# Fitting a minibinder to the helices, loops and strands of a ferredoxin

The site on this bacterial ferredoxin posed a problem of mixed chemistry. Its short helices carried small and branched nonpolar side chains, its loops held cysteines and prolines beside charged residues, and its strands offered backbone groups for hydrogen bonding. A binder, here a minibinder of 92 residues, had to cover greasy surface without leaving polar groups buried and unpaired.

Target sequence: MAKVKGDIVIDIEKCKGCEVCIAACPNSVIAMSKKVNGKGYHYSEKVNDECIGCANCAIVCPDGVITVYKVKI

Starting binder: GPPISLKDLTILLMEVLKPLQELIEEMFKEGEMEIEPETDFNNKERAKVAKKAYKKLLRVLRKLEKAGNKKHVRLIKRLIRRAARIIKKYEN

Here is the predicted structure of the unmutated complex.
């Protein structure tokens, strides 16, 4: 059975902490950081390696700060 | 009716925005990772899909404004602006 592996990169400086991407991720790859970015927002960050490249997070991000990488295995 | 929760809003957004997945080219990077778009859209169809999503987002905005949910109103307005940029990109 072929697995799809993915990854994400979040531009934490532009993230405004809306949490919609966290709710959209089926594998809980994204969580809210306890730290703040340079503008004072708690930002989203990757917290595990379970990303499958579905792009739900990038699609729903209102600021367009998430880039999705997808690899066939 | 009751205000839309963040979870319910997210589900609605995924349904509305799913057709745009292949249109957000900057979400996928080339290089050592493979990027596989699943649809065969031309620019005319890309603009048409984005316009459809834009109209649906406007209906969501009106519902959230009636419910008085200021945080979700701000989020939907940003998504509406993003859809408008996609429309402009592919109409020209």
């Amino acid at each position: 059975m072929a697995k799809v592996k993915g990854d994400i990169v979040i531009d934490i400086e532009k993230c405004k902490g809306c949490e919609v991407c966290i709710a959209a991720c089926p594998n809980s790859v994204i969580a809210m950081s306890k730290k703040v970015n340079g503008k004072g927002y708690h930002y989203s960050e990757k917290v595990n390696d379970e990303c499958i490249g579905c792009a739900n997070c990038a699609i729903v991000c209102p600021d367009g700060v998430i880039t999705v990488y997808k690899v066939k295995i | 009716g009751p205000p839309i929760s963040l979870k319910d809003l997210t589900i609605l957004l995924m349904e509305v925005l799913k057709p745009l997945q292949e249109l957000i080219e900057e979400m996928f990077k080339e290089g050592e990772m493979e990027i596989e778009p699943e649809t065969d859209f031309n620019n005319k169809e890309r603009a048409k899909v984005a316009k459809k999503a834009y109209k649906k987002l406007l209906r969501v905005l009106r519902k959230l404004e009636k419910a008085g949910n200021k945080k979700h109103v701000r989020l939907i307005k940003r998504l509406i602006r993003r859809a408008a940029r996609i429309i402009k990109k592919y109409e020209n």

All structures and binding effects described here were predicted by computation, not measured. Each design carried one or more swaps and was compared with the template, meaning the best design up to that point.

## The binder's helices and the segment between them

The T10R variant was predicted to bind less tightly than the starting template. In the binder's first helix, a small threonine became a long, positively charged arginine. Neither version could be placed reliably on the target, so no contact explained the loss.

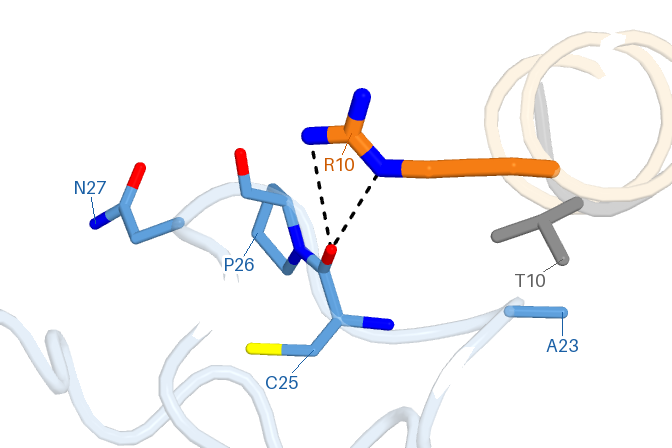
T10R near target Ala23, Cys25 and Pro26, with the old side chain in gray, the new in orange and target residues in blue. In every panel, a dashed line is a polar contact in that particular model; the text goes by what most predictions agree on, which may be fewer bonds.

In predicted binding, the design combining S5T, F28N and R82A was impaired. It added a methyl group in a loop, removed an aromatic ring from the first helix and took a positive charge off the third. With the binding geometry uncertain, the loss could not be traced to any one swap.

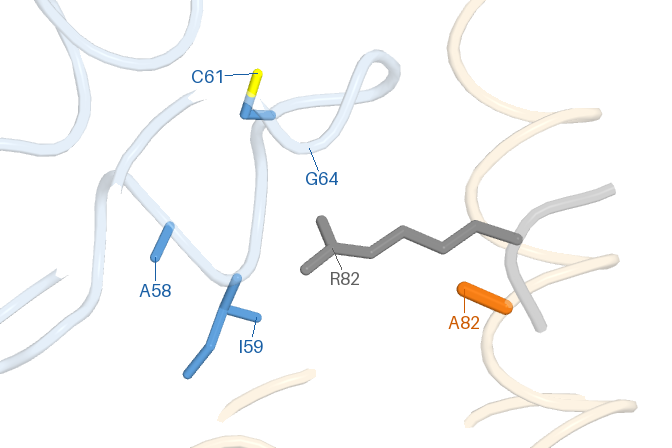
R82A with target Ala58, Ile59, Cys61 and Gly64.

With T10M and R78K, affinity was expected to decrease. Methionine put a flexible nonpolar chain on the first helix, while lysine kept the positive charge on the third but gave up arginine's broad hydrogen-bonding group. The models were too uncertain to show which mattered.

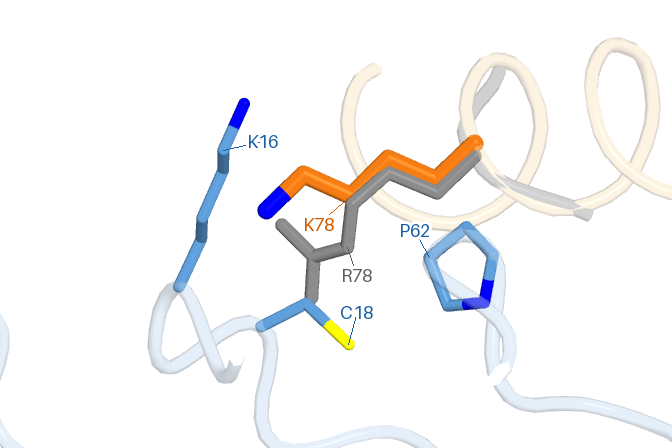
R78K with target Lys16, Cys18 and Pro62, the old binder laid onto the new pose.

Following E32P, the binder was predicted to hold the target about as tightly as the template did. Proline restricts the backbone and can stiffen a loop such as this one, but the binder still had no well-defined position on the target. The swap was not kept.

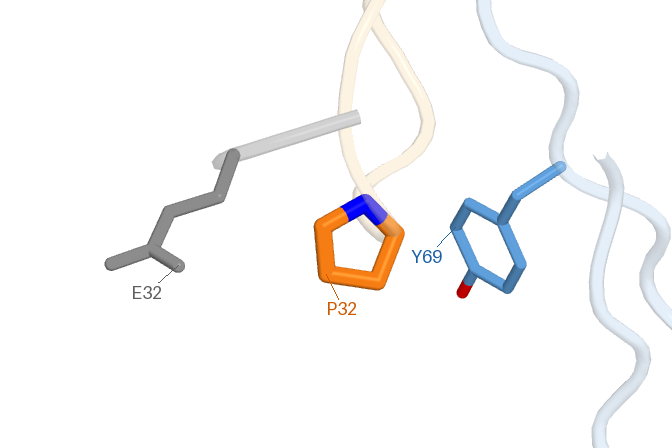
E32P beside target Tyr69, the old binder laid onto the new pose.

For L75A, computed affinity was diminished. Trimming this third-helix leucine to a methyl group removed nonpolar surface, although no dependable complex was available to show what that surface had covered.

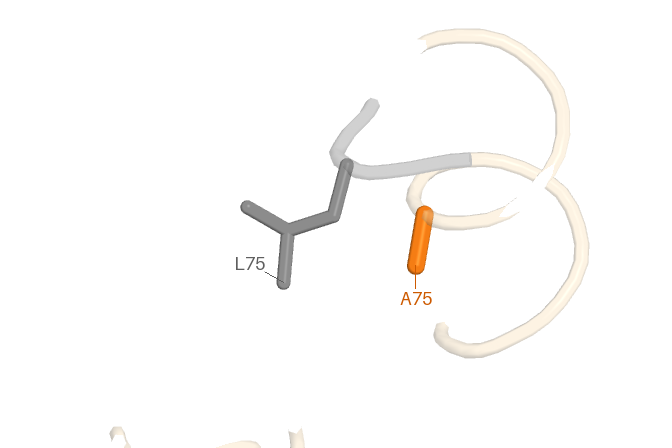
L75A, with no target residue close enough to be drawn.

L75K also appeared to leave predicted affinity lower. Lysine was long enough to replace leucine but ended in a charge. Together, the two swaps suggested that the starting binder preferred a sizeable nonpolar residue here, though its placement remained unresolved.

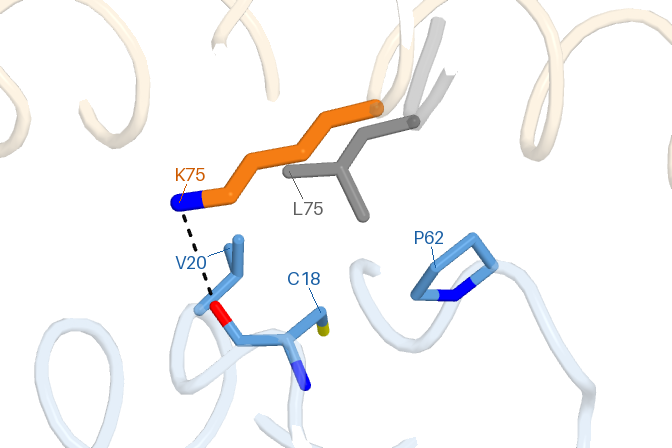
L75K with target Cys18, Val20 and Pro62.

The variant carrying T10R, M33P and E36T was modelled as a weaker binder than the template. Besides the arginine, it put a threonine in a loop and a proline in the binder's strand. Proline lacks the backbone hydrogen often needed for strand pairing, but T10R had already lost ground alone, and no trustworthy complex separated the effects.

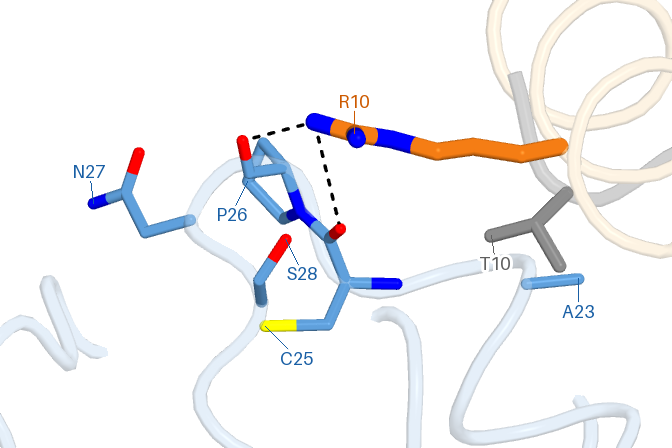
T10R with target Ala23, Cys25, Pro26, Asn27 and Ser28.

Predicted binding was likewise impaired by M27Q, R78F and R82S together. The first helix became more polar, while the third lost positive charges and gained an aromatic ring. Again there were no reliable contacts to interpret, and the starting binder remained the template.

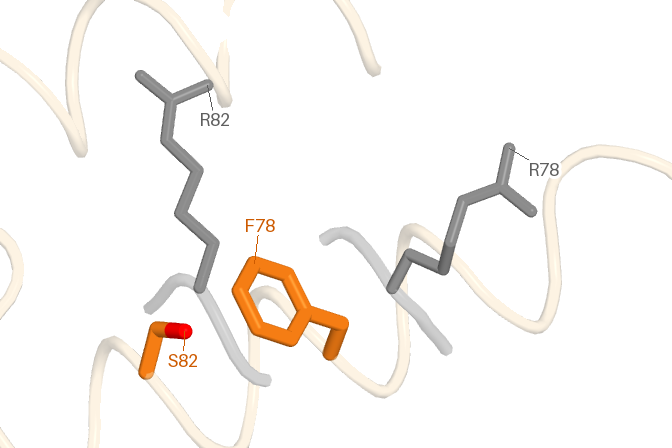
R78F and R82S, with no target residue near enough to show.

With L20I, affinity was expected to increase greatly, and this design became the template. The binder now took up a well-defined position, yet its new Ile20, in the first helix, made no consistent contact with the target. Isoleucine has the same atoms as leucine but branches closer to the backbone, so it may have acted indirectly, by adjusting how the helix packed within the binder.

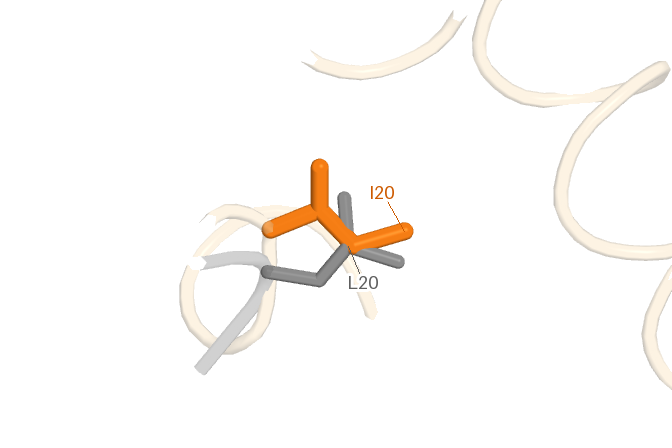
L20I, with no target residue close enough to be drawn.

## The target's helical face and neighbouring loops

Following T10R, the new template was predicted to bind far less tightly. Binder Thr10 had rested against target Val20, Ala23 and Ala24, a nonpolar patch suited to a compact side chain. With arginine there, the binder lost its defined placement, perhaps because the long, charged chain could not be accommodated in that particular arrangement.

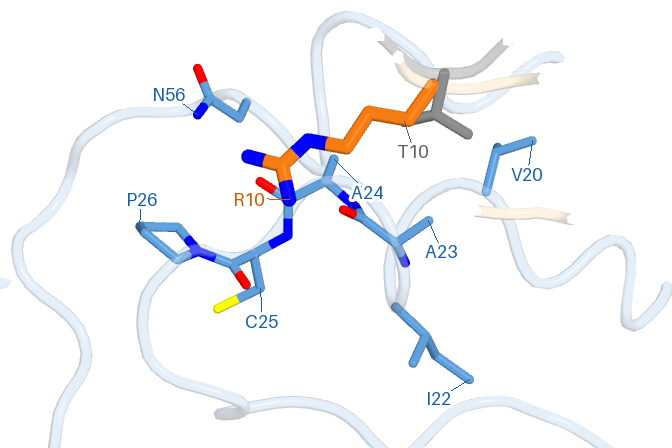
T10R laid onto the earlier pose, with target Val20, Ala23 and Ala24 among the residues drawn.

For M14R, I24V and M27I, all in the first helix, computed affinity was sharply diminished. Binder Met14 had covered target Ala24, Asn56 and Val60, and binder Ile24 had touched target Ile59. Binder Met27 had lain against target Ala55, Ala58 and Ile59 while making a backbone hydrogen bond to target Val68. The variant had no reliable placement. Adding charge and reshaping side chains along this largely nonpolar face plausibly spoiled the fit, though no swap was isolated.

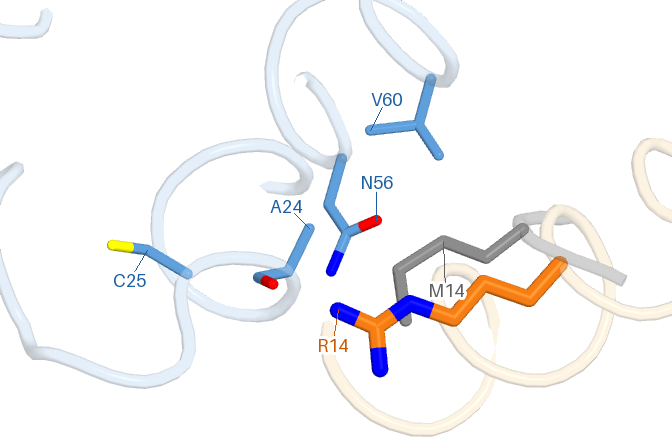
M14R laid onto the earlier pose, with target Ala24, Cys25, Asn56 and Val60.

Q21Y, L75F and R78D appeared to leave predicted affinity much lower. In the template, binder Gln21 had met target Ile59, and binder Leu75 had met target Cys18 and Pro62. Binder Arg78 had leaned on target Pro62 and formed a salt bridge with target Asp63, despite the like charge of target Lys16 nearby. Aspartate could not preserve that bridge, and the new rings may have crowded the interface, but the variant's geometry was too uncertain to tell.

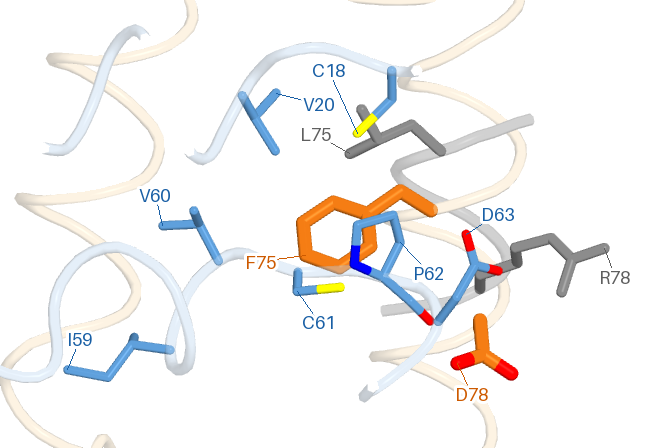
L75F and R78D laid onto the earlier pose, near target Cys18, Pro62 and Asp63.

The L17Y and R78N variant was predicted to bind far less tightly than the template, and it too could not be placed with confidence. Binder Leu17 had packed against target Ile59, where tyrosine would bring more bulk and a hydroxyl group. Asparagine at binder position 78 was short and neutral, unable to form the salt bridge to target Asp63. Either change could have caused the loss.

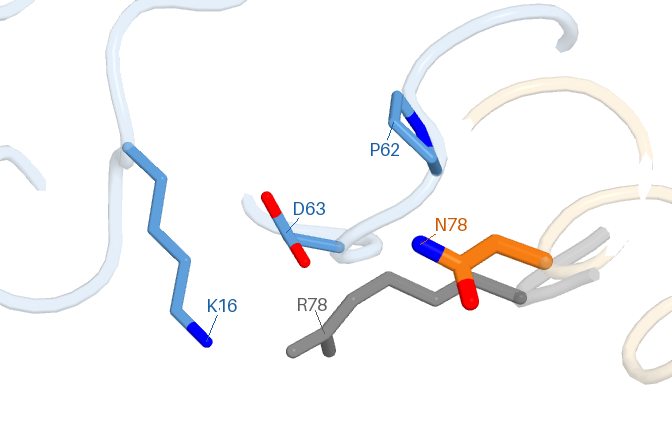
R78N with target Lys16, Pro62 and Asp63.

In predicted binding, the design combining T10R, L75A and A83F was greatly improved, and it became the template. The binder shifted on the target. Where its threonine had covered the nonpolar patch, Arg10 now packed against target Ala23 and hydrogen-bonded to the backbone of target Ala23 and Cys25. In the binder's third helix, Ala75 kept the contact with target Cys18 but gave up target Pro62, and Phe83 grazed target Ile59, where alanine had made no steady contact.

The shift also brought binder Leu9, Leu13 and Leu17 onto target Ala23, Val20 and Asn56, respectively. Binder Met14 let go of target Ala24 and Asn56, and binder Gln21 left target Ile59. Since T10R and L75A had each fared badly alone on earlier templates, their value evidently depended on context. The new arrangement may have given arginine room to reach backbone oxygens, but no single swap could be credited.

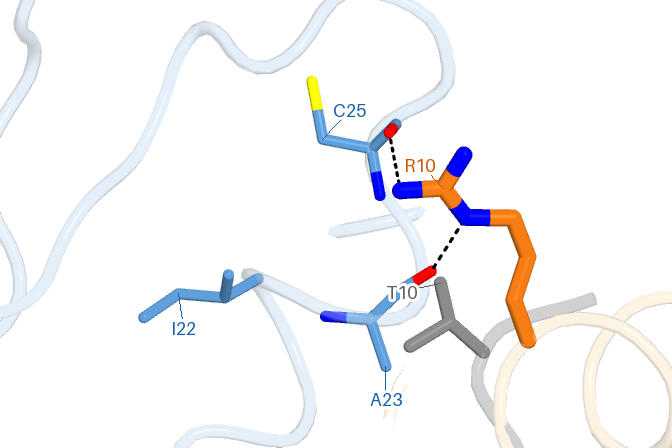
T10R with target Ile22, Ala23 and Cys25, the old binder laid onto the new pose.

## The loop beside the target's last strand

With E32P on this template, affinity was expected to increase, and the swap was carried forward. Binder Glu32 had made no lasting contact, whereas proline packed against target Val71. The gain came despite the loss of a salt bridge between binder Lys71 and target Glu19. The same swap had been neutral in the starting binder, which suggested that proline's stiff, nonpolar ring helped only once the loop was held near the target's strand.

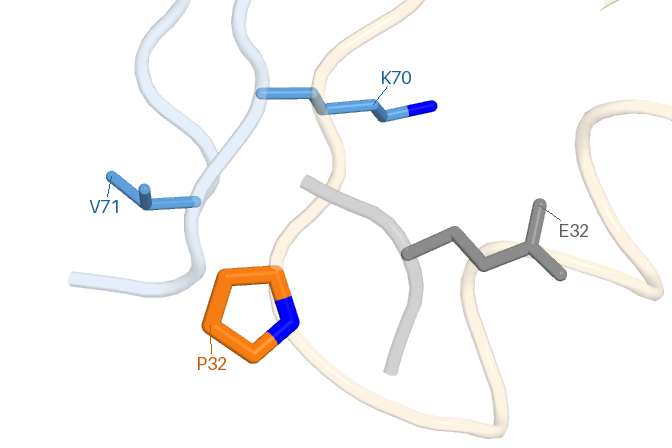
E32P with target Lys70 and Val71, the old binder laid onto the new pose.

## The nonpolar face of the binder's first helix

Following L6F and I24V, the binder was predicted to hold the target less tightly. Binder Leu6 had only brushed target Glu19, Ile22 and Ala23, and phenylalanine packed more fully against the latter two. Binder Val24 kept isoleucine's light touch on target Cys54 and also grazed target Ile59. Elsewhere, binder Leu13 and Met14 gained packing on target Ala23 and Ala24, respectively, and binder Lys71 regained its bridge to target Glu19. These added contacts did not explain the loss.

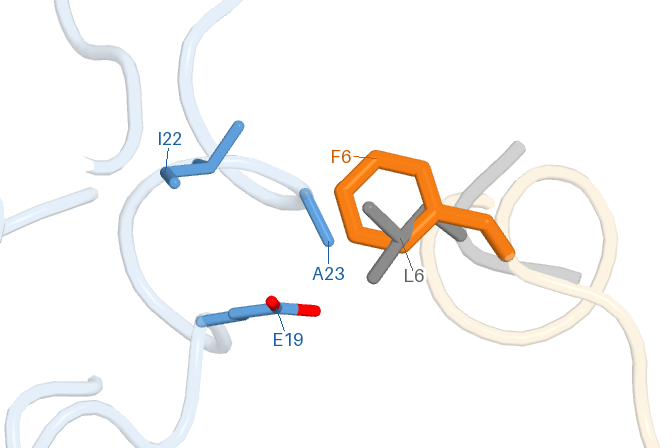
L6F with target Glu19, Ile22 and Ala23.

For L17V with R78W, computed affinity was greatly diminished. Binder Leu17 had spanned target Asn56, Ile59 and Val60, and the shorter valine no longer reached Val60. In the third helix, tryptophan only skimmed target Pro62 and forfeited arginine's salt bridge to target Asp63. Both losses were plausible causes, and the return of the bridge from binder Lys71 to target Glu19 did not make up for them.

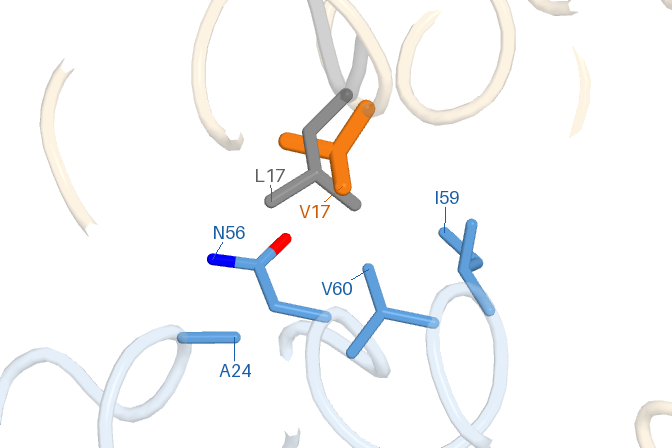
L17V with target Ala24, Asn56, Ile59 and Val60.

L13V appeared to leave predicted affinity far lower. Binder Leu13 had lightly touched target Val20, Ala23, Ala24 and Val60, whereas valine settled on Ala24 alone. Binder Leu6 gained packing on target Ile22, and binder Lys71 packed and paired with target Glu19, to no avail. Leucine's reach across both target helices may have mattered more than its light contacts implied, and valine is also less favourable in a helix.

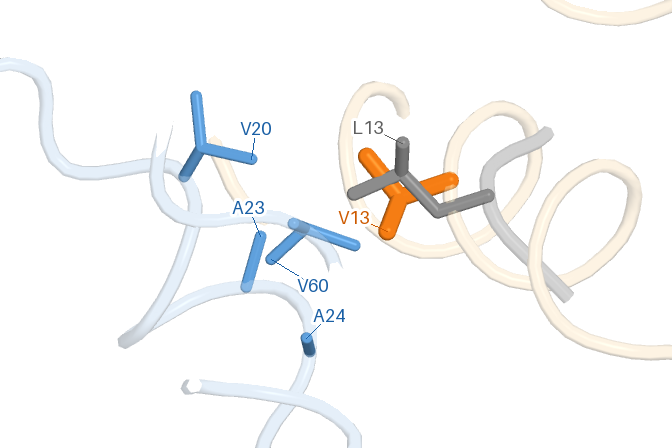
L13V with target Val20, Ala23, Ala24 and Val60.

## The loop after the binder's strand

The P37A and D40V variant was predicted to bind more tightly than the template, and both swaps were kept. Binder Pro37 had rested on target Gly64, and binder Asp40 had lacked a steady partner. Alanine and valine both packed against target Ile59. Binder Phe83 also settled onto that isoleucine, binder Gln21 packed against target Cys54, and binder Glu36 hydrogen-bonded to target Thr67. A less constrained, less charged loop probably closed better around the isoleucine, although the swaps were not tested separately.

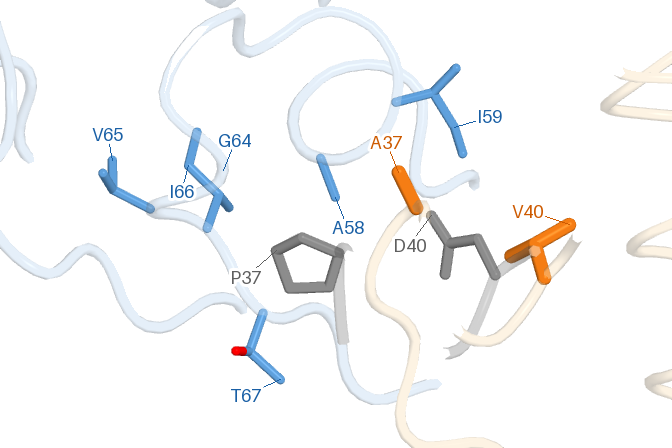
P37A and D40V with target Ala58, Ile59, Gly64 and Thr67 among the residues drawn.

## The whole interface

That last design was the best overall, with predicted binding far better than that of the start. It carried T10R, L20I, E32P, P37A, D40V, L75A and A83F, and its interface was modelled with confidence.

Final binder: GPPISLKDLRILLMEVLKPIQELIEEMFKEGPMEIEAETVFNNKERAKVAKKAYKKLLRVLRKLEKAGNKKHVRAIKRLIRRFARIIKKYEN

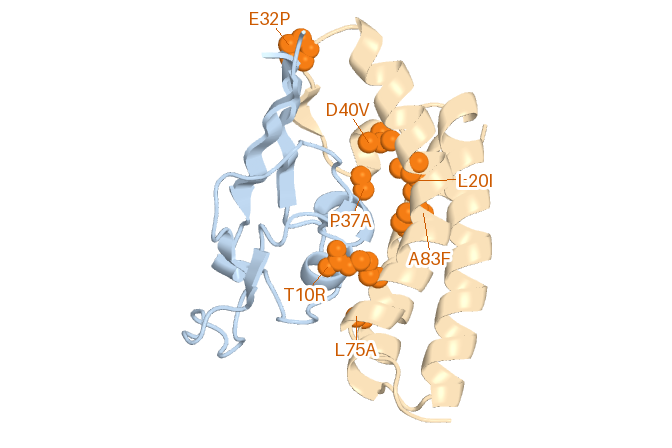
The final complex, with the target in pale blue, the binder in pale orange and side chains that differ from the start as orange spheres.

The predictions favoured nonpolar cover over the target's helices. Target Ile59 was surrounded by binder Leu17, Ile20, Ala37, Val40, Phe41 and Phe83, while binder Leu9, Leu13 and Met14 covered target Ala23, Val20 and Ala24. Leucine was preferred to valine at binder position 13, and possibly at 17, and isoleucine was strongly preferred to leucine at 20.

Beside this core, the favoured design paired its strand with the target's, through backbone hydrogen bonds from binder Met33 and Ile35 to target Lys70 and Val68. The rings of binder Phe28 and Pro32 lay against target Val71. At the target's loops, binder Ala75 and Leu79 covered target Cys18 and Pro62, while long, positive side chains supplied polar links: binder Arg10 to the backbone of target Cys25, binder Lys71 to target Glu19, and binder Arg78 to target Asp63.

The predictions argued against shortening those first-helix leucines and, less directly, against charging binder position 14 or replacing Arg78, changes that always lost but were only tried alongside others. Arginine at binder position 10 and alanine at 75 were favoured only together with Phe83 on a template carrying Ile20, so the predictions supported keeping them as a set.